Q: A tyrosine on the target, phosphoribosyl-ATP pyrophosphatase from Gammaproteobacteria, meets both CDR2 and CDR3 of a nanobody binder.

The target is: MSETGLEYLLELQDTIESRRNASTERSYTAQLFAAGSSRIAQKVGEEGVEVAIAAAQGDRPRLKAEAADLLYHLLVLLRSQELSLEDVVTELAQRRR

The starting nanobody is: EVQLVESGGGLVKPGGSLRLSCAASGRPFSRLTIAWFRQAPGKEREFVSAISDIGMPTYADSVKGRFTISRDNAKNSLYLQMNSLRAEDTAVYYCAASVGFAEYFEESEFDYWGQGTLVTVSS

In silico complex, binder last:
Amino acid sequence: MSETGLEYLLELQDTIESRRNASTERSYTAQLFAAGSSRIAQKVGEEGVEVAIAAAQGDRPRLKAEAADLLYHLLVLLRSQELSLEDVVTELAQRRR
Amino acid sequence: EVQLVESGGGLVKPGGSLRLSCAASGRPFSRLTIAWFRQAPGKEREFVSAISDIGMPTYADSVKGRFTISRDNAKNSLYLQMNSLRAEDTAVYYCAASVGFAEYFEESEFDYWGQGTLVTVSS
Repeated sequence: MSETGLEYLLELQDTIESRRNASTERSYTAQLFAAGSSRIAQKVGEEGVEVAIAAAQGDRPRLKAEAADLLYHLLVLLRSQELSLEDVVTELAQRRR
Repeated sequence: EVQLVESGGGLVKPGGSLRLSCAASGRPFSRLTIAWFRQAPGKEREFVSAISDIGMPTYADSVKGRFTISRDNAKNSLYLQMNSLRAEDTAVYYCAASVGFAEYFEESEFDYWGQGTLVTVSS
């Protein structure tokens, strides 16, 4: 249970990688990789807008759902560019703020 | 909330064609993953076709090449063009939608369901 918190994001990243070569007939994530980094990036932007809208409306359940979708697609984008969540965390930590 | 209404079912002879429609209301249609499922008499409901919000269609092997799924976001509608119909295509056809993404296009991933439209393929 202690590993189900934020560490789940690392497990999800591994799961996303395993889906990269799955059949596009059976996996949405495989469809994202097949569509390519530009389309994945567009999805990230779209989810970001939905997060902002939900926040502006004070719709907390929708905000949570859209934030989860944003995180998922961001991880897919990072993997499509051979980057990891760990790379991003390292960047944030190096800013020393 | 999302409401889905199917139409276009009917009786058709083998080799014939039908076009099913599903009208959606409630949430923005372009944000939905939408699918067709079907249930033949005495059988479990099975996947037919889906189209994700990134616009990629997918099909069950049994209908590939004969059925075409499409969406019209301006009309909030989903379509299933069914050609070269066979007796085994006889079923109640359901429109289903997921407000997030559906990773595997499995029945449990869909939150909203229509009441179904009957398609009968018979001589």

What surrounds that tyrosine?

A: It is Y28, numbering sequentially along each chain rather than by an antibody scheme. The binder's S52, I54, F101 and E103 all lie against it. Elsewhere, binder D53 forms a salt bridge with target K43, and binder R31 pairs with target E47, E50 and E66. All structures here, and all verdicts on whether binding rises, falls or holds, are computed rather than measured.

Q: In CDR2, the binder's S52 rests on target Y28 and hydrogen-bonds to Q31. Does S52Y send binding up, down or leave it flat?

A: Down, by prediction. The tyrosine touches both residues but loses the hydrogen bond, so a small polar side chain seems the better fit. The starting design stays the running best.

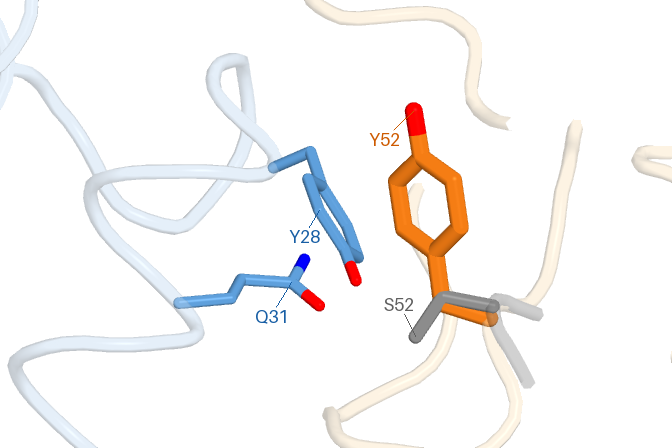
S52Y beside target Y28 and Q31, with the old side chain gray, the new one orange and target residues blue. The close-ups each come from a single predicted structure, whose polar contacts are dashed; only those that persist from model to model count as bonds in the text.

Q: Binder T58 hydrogen-bonds to the backbone of target E25, A102 grazes Y28, and F105 leans on R26. Can I order T58Y+A102P+F105L without worrying about losing binding?

A: No, predicted binding drops. Y58 spreads over target E25, R26, S27 and Q31 and bonds to the Y28 backbone instead, while L105 loses steady contact. Binder E103 also loses hydrogen bonds to S27 and Y28. The neighboring proline may distort CDR3, though no mutation is isolated.

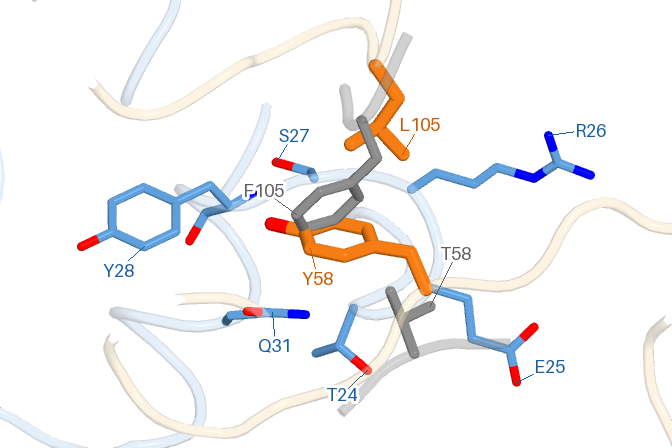
T58Y and F105L with target T24 through Y28 and Q31.

Q: Binder I54 nestles among target Y28, Q31, L32, R39 and K43. E103 forms a salt bridge with target R19 and hydrogen bonds with S27, Y28 and T29, while T58 holds E25. Would I54E+T58Y+E103F lose grip?

A: Yes, its modelled grip loosens greatly, and no reliable pose emerges. Putting a charge in a largely nonpolar niche while removing the carboxylate from a polar network could harm both sites.

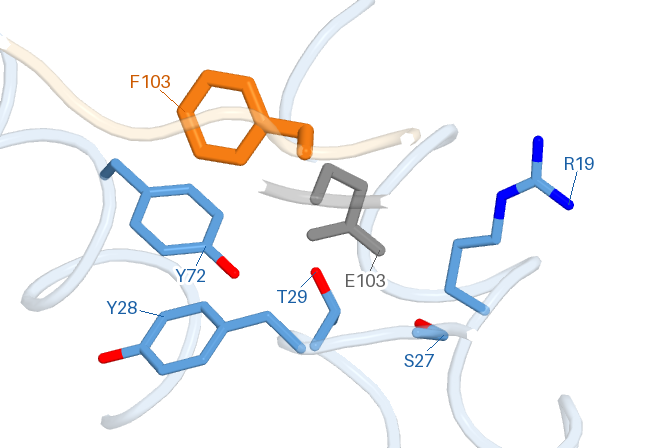
E103F with target R19, S27, Y28, T29 and Y72.

Q: I54E+Y104Q keeps E103 but changes that same isoleucine and a binder tyrosine that touches and hydrogen-bonds to target R19. Up, down or flat?

A: Far down in the prediction, with no trustworthy placement. Target R39 and K43 might seem to invite an acid, but I54 probably uses their hydrocarbon stems, together with Y28 and L32. Y104Q may share the blame.

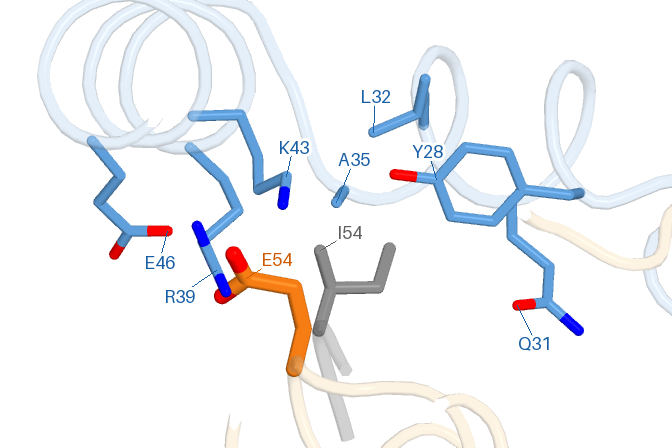
I54E laid onto the earlier design's pose, among target Y28, Q31, L32, R39 and K43.

Q: Binder M56 touches target Q31 and A35, G100 hardly reaches D69, and F101 sits against Y28, Y72 and H73. Is M56F+G100H+F101I safe to order?

A: Yes, binding is predicted to improve, and this becomes the running best. F56 extends to target T24 and A34, H100 hydrogen-bonds to D69, and I101 keeps the same aromatic neighbors. Binder D53 also gains a hydrogen bond to Y28. Broader packing and new polar partners plausibly both help.

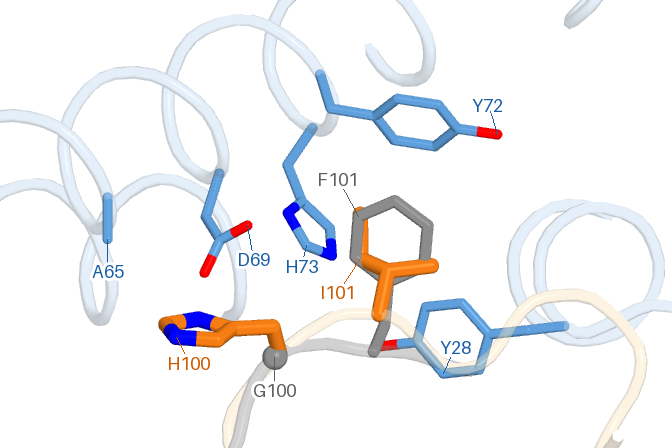
F101I and G100H with target Y28, A65, D69, Y72 and H73.

Q: Binder D53 now bonds to target Y28, R39 and K43, and H100 to D69. Would D53M+H100F loosen the hold?

A: Yes, the computed hold is much weaker. M53 only skims those partners, and F100 finds no lasting contact. Nonpolar side chains cannot replace the salt bridge to K43 or the hydrogen bonds to Y28 and D69, which likely explains the loss.

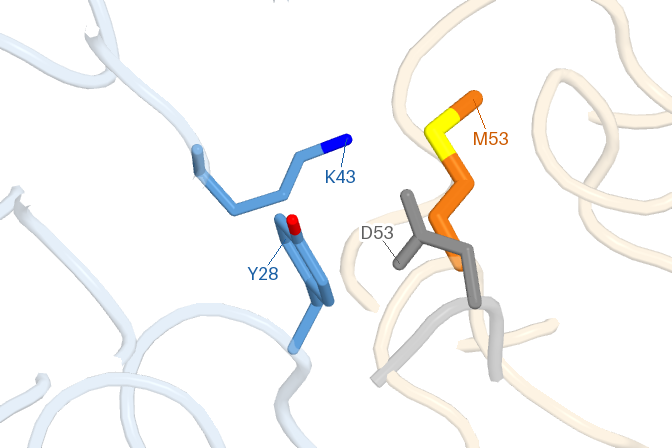
D53M with target Y28 and K43.

Q: Binder F56 covers target T24, Q31, A34 and A35, I101 meets Y28, Y72 and H73, and A102 brushes Y28. Which way does F56M+I101F+A102K move binding?

A: Sharply down, as modelled. M56 no longer reaches T24, F101 misses H73, and K102 adds no real contact. Undoing two carried mutations may cost packing, but the lysine's share cannot be separated.

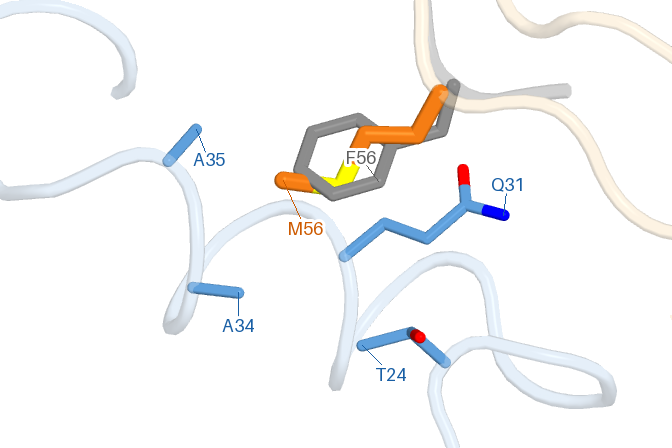
F56M with target T24, Q31, A34 and A35.

Q: Can I order I54N+F56L+E103S without losing binding? It alters the binder residues lying against target L32, A34 and R19, respectively.

A: No, expect a large drop. No dependable pose is found, so the reasons are guesses: asparagine is polar for that niche, leucine offers less surface, and serine cannot form the salt bridge.

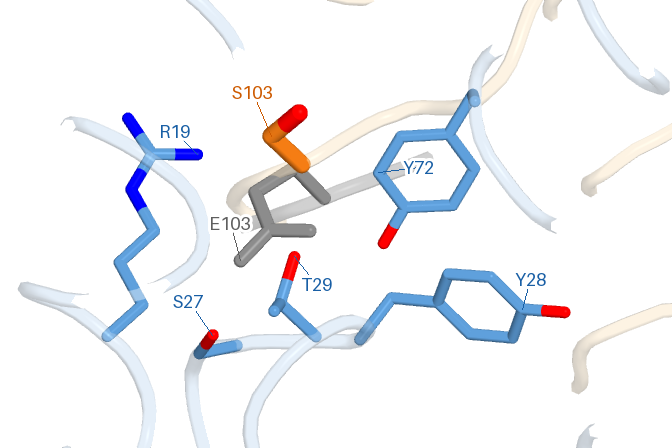
E103S with target R19, S27, Y28, T29 and Y72.

Q: S98, in the binder's CDR3, has no consistent contact with the target. Would S98R lose grip?

A: No, its predicted grip tightens, and S98R joins the running best. The arginine makes no stable contact either. Binder H100 settles against target A65 and D69, and T58 regains its bond to E25, though Y104 loses its bond to R19. An indirect effect on the loop is possible, but the contacts offer no clear explanation.

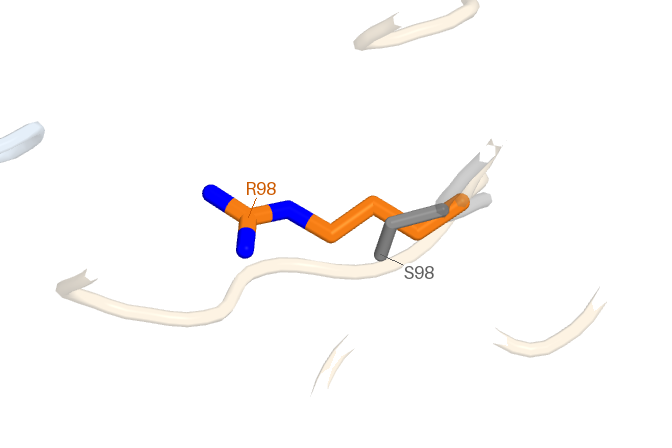
S98R, with no target residue near enough to draw.

Q: What about F56M alone, removing the ring that lies across target T24, Q31, A34 and A35: up, down or flat?

A: Predicted binding goes down. Methionine keeps the other partners but gives up T24, and binder I54 slips off Y28. This isolates position 56 and suggests that the broad ring covers the patch better than a flexible chain.

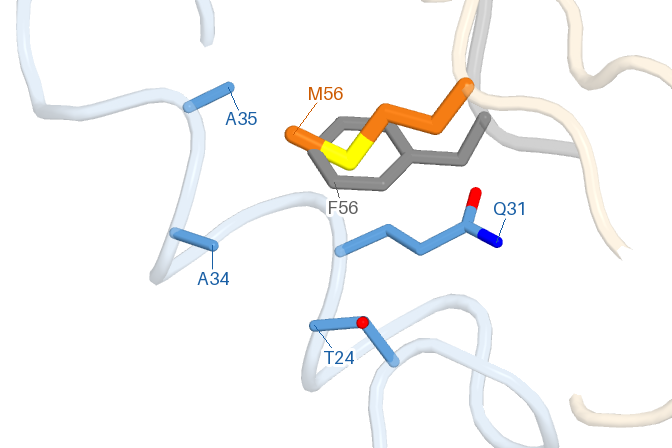
F56M beside target T24, Q31, A34 and A35.

Q: Binder R27, in CDR1, pairs with target E66 but sits near the similarly charged R62, while F105 rests on R26. Can I safely order R27Y+F105D?

A: Yes, binding is expected to hold about steady, though the running best is unchanged. Y27 scarcely reaches E66, and D105 has no steady partner. Both positions may be peripheral, or relief from repulsion may offset the lost contacts.

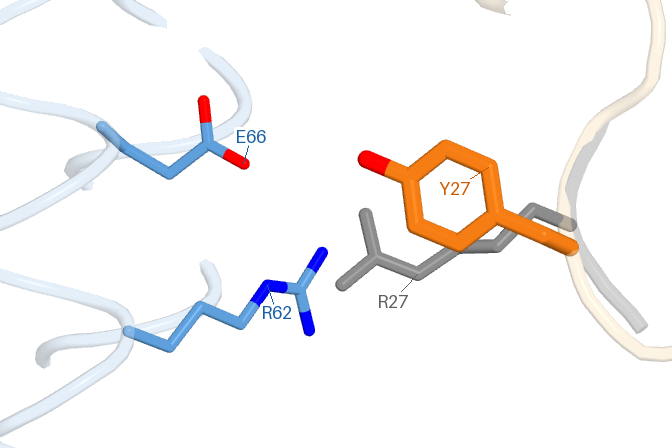
R27Y with target R62 and E66.

Q: Would I54W lose grip? It puts a larger hydrophobic side chain where isoleucine meets target Y28, Q31, L32, R39 and K43.

A: Yes, the modelled grip loosens. Tryptophan keeps those neighbors and adds A35, but binder S52 loses Y28 and Q31, and binder D53 ends up near the negative charge of target E46. The extra bulk seems to disturb the surrounding loop.

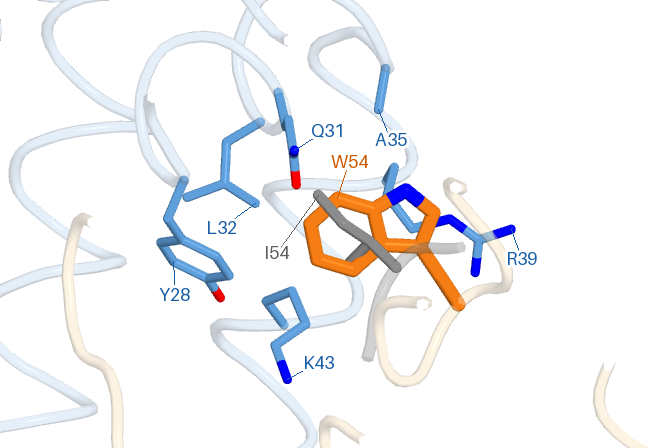
I54W among target Y28, Q31, L32, A35, R39 and K43.

Q: I54Y+E103Y replaces that isoleucine and the binder glutamate tied to target R19, S27 and T29. Does binding rise, fall or stay level?

A: It is predicted to fall steeply, and the binder cannot be placed with confidence. Tyrosine may crowd position 54, as tryptophan appears to, and its hydroxyl cannot supply the charge at 103.

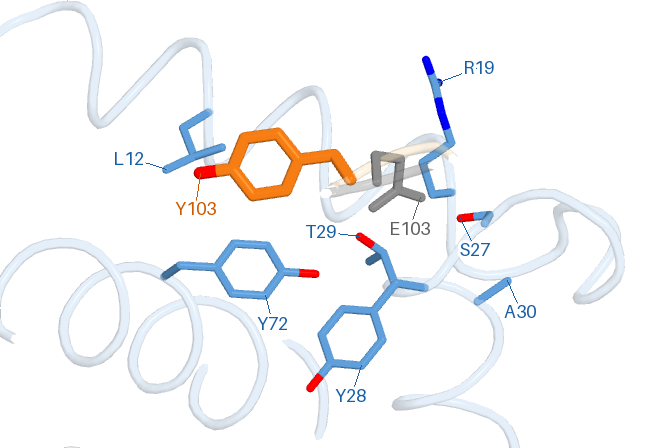
E103Y with target residues including R19, S27, Y28 and T29.

Q: Binder H100 lies along target A65, E66 and D69, bonding to the last. F56 covers the patch around A34, and A102 skims Y28. Could I order F56M+H100Y+A102P without worry?

A: No, computed binding drops heavily, leaving no credible pose to inspect. F56M is unfavorable by itself, and replacing the histidine or stiffening the loop with proline may add to that.

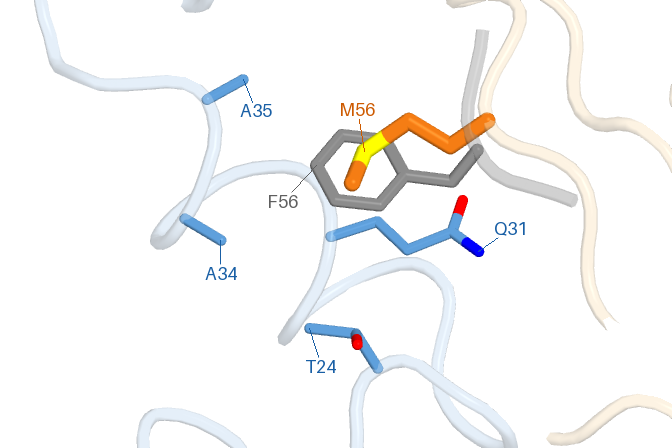
F56M against target T24, Q31, A34 and A35.

Q: Binder I101 currently touches target Y28 and Y72, and its backbone bonds to D69. With F56 and A102 placed as before, would F56M+I101F+A102V lose its hold?

A: Yes, by a wide predicted margin. M56 retains only Q31, F101 touches H73 but lacks the bond to D69, and V102 still just grazes Y28. The same two reversions fare badly with either lysine or valine at 102, which points toward them without proving it.

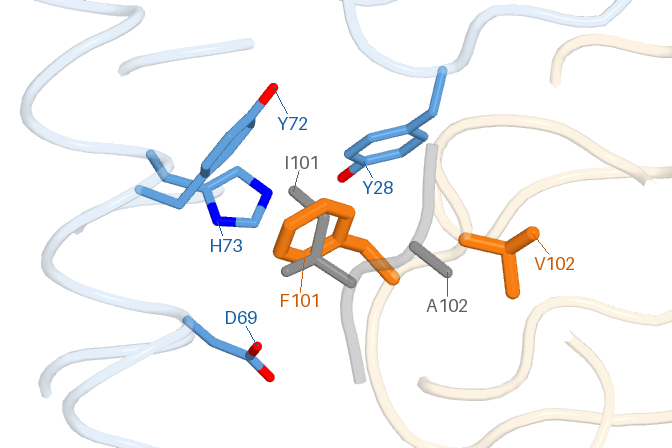
I101F and A102V with target Y28, D69, Y72 and H73.

Q: Binder T58 touches target E25 and bonds to its backbone, while A102 hardly meets Y28. Is T58S+A102R up, down or flat?

A: Up, by prediction, and both mutations enter the running best. Serine preserves the E25 contacts, and the backbone of binder Y59 gains a hydrogen bond to E25. R102 remains at the edge of Y28. The smaller serine may let the strand approach more closely, but either mutation could be responsible.

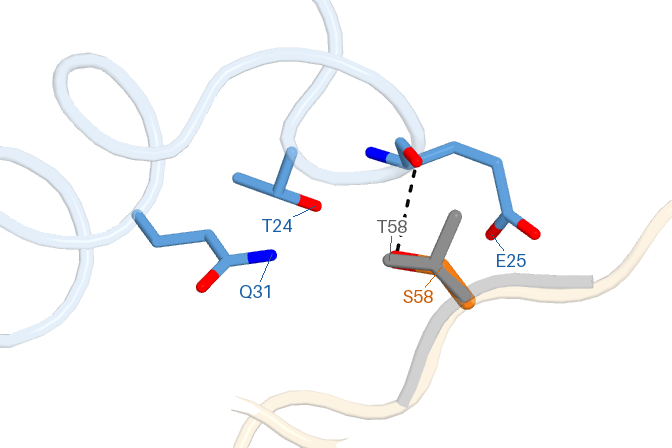
T58S with target T24, E25 and Q31.

Q: Given that backbone bond from binder Y59 to target E25, can I order Y59T without losing binding?

A: Yes, predicted binding stays about the same. Threonine makes the same bond, presumably because it needs only the main chain. The running best keeps Y59.

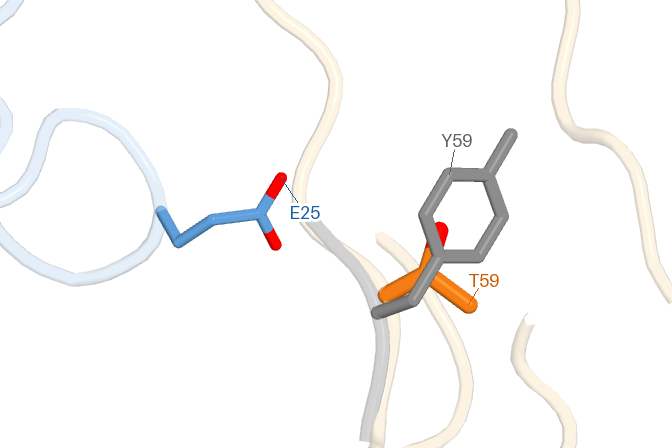
Y59T with target E25.

Q: Binder I54 still sits by target Y28 and L32, and E103 still holds R19, S27 and T29. Would I54E+E103L lose grip?

A: Yes, the expected grip is far weaker, with no convincing pose. Leucine cannot reproduce glutamate's polar bonds, and glutamate probably suits the isoleucine's niche poorly. Every variant that changes E103 also changes I54, so the cost of losing E103 alone is unknown.

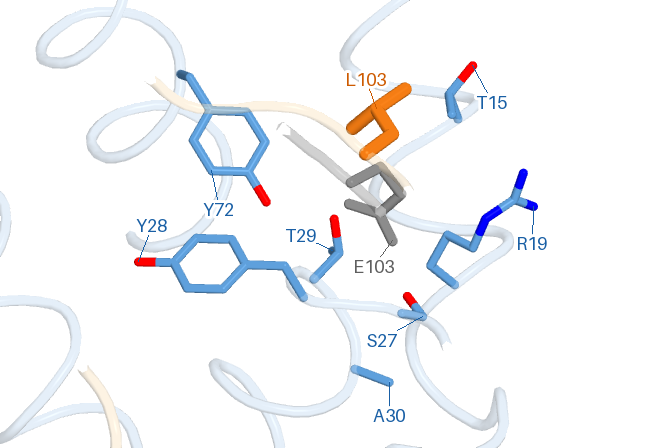
E103L with target residues including R19, S27, Y28 and T29.

Q: Which design comes out best overall?

A: The one carrying M56F+T58S+S98R+G100H+F101I+A102R. It is predicted to bind far better than the start, with a confidently modelled interface.

Its sequence is: EVQLVESGGGLVKPGGSLRLSCAASGRPFSRLTIAWFRQAPGKEREFVSAISDIGFPSYADSVKGRFTISRDNAKNSLYLQMNSLRAEDTAVYYCAARVHIREYFEESEFDYWGQGTLVTVSS

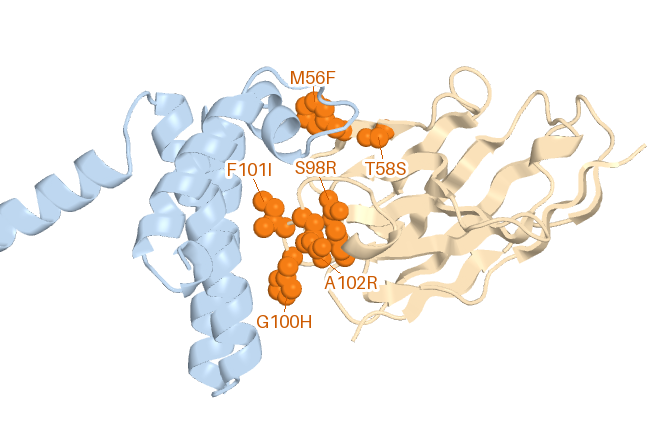
The whole final complex, with the target pale blue, the binder pale orange and side chains that differ from the start as orange spheres.

Q: What does this target want from a binder?

A: The predictions favor close-fitting hydrophobic side chains flanked by specific polar bonds. In CDR2, that means a small polar S52, an acidic D53 facing target K43, a medium-sized nonpolar I54 beside Y28 and L32, and an aromatic F56 reaching from T24 to A35. A small hydroxyl side chain at 58 suits the target's E25 backbone.

In CDR3, they favor H100 bonding to target D69, I101 against Y28 and Y72, and E103 joining R19, S27 and T29, although that evidence comes from combined mutations. Binder R98 helps for unclear reasons, and R102 is at least accommodated. Side chains at binder positions 27, 59 and 105 appear more forgiving.

They disfavor large rings at 52 or 54 and methionine at 56. They also disfavor combinations that make 54 polar or charged, put proline at 102, or strip the polar partners from 53, 100 and 103.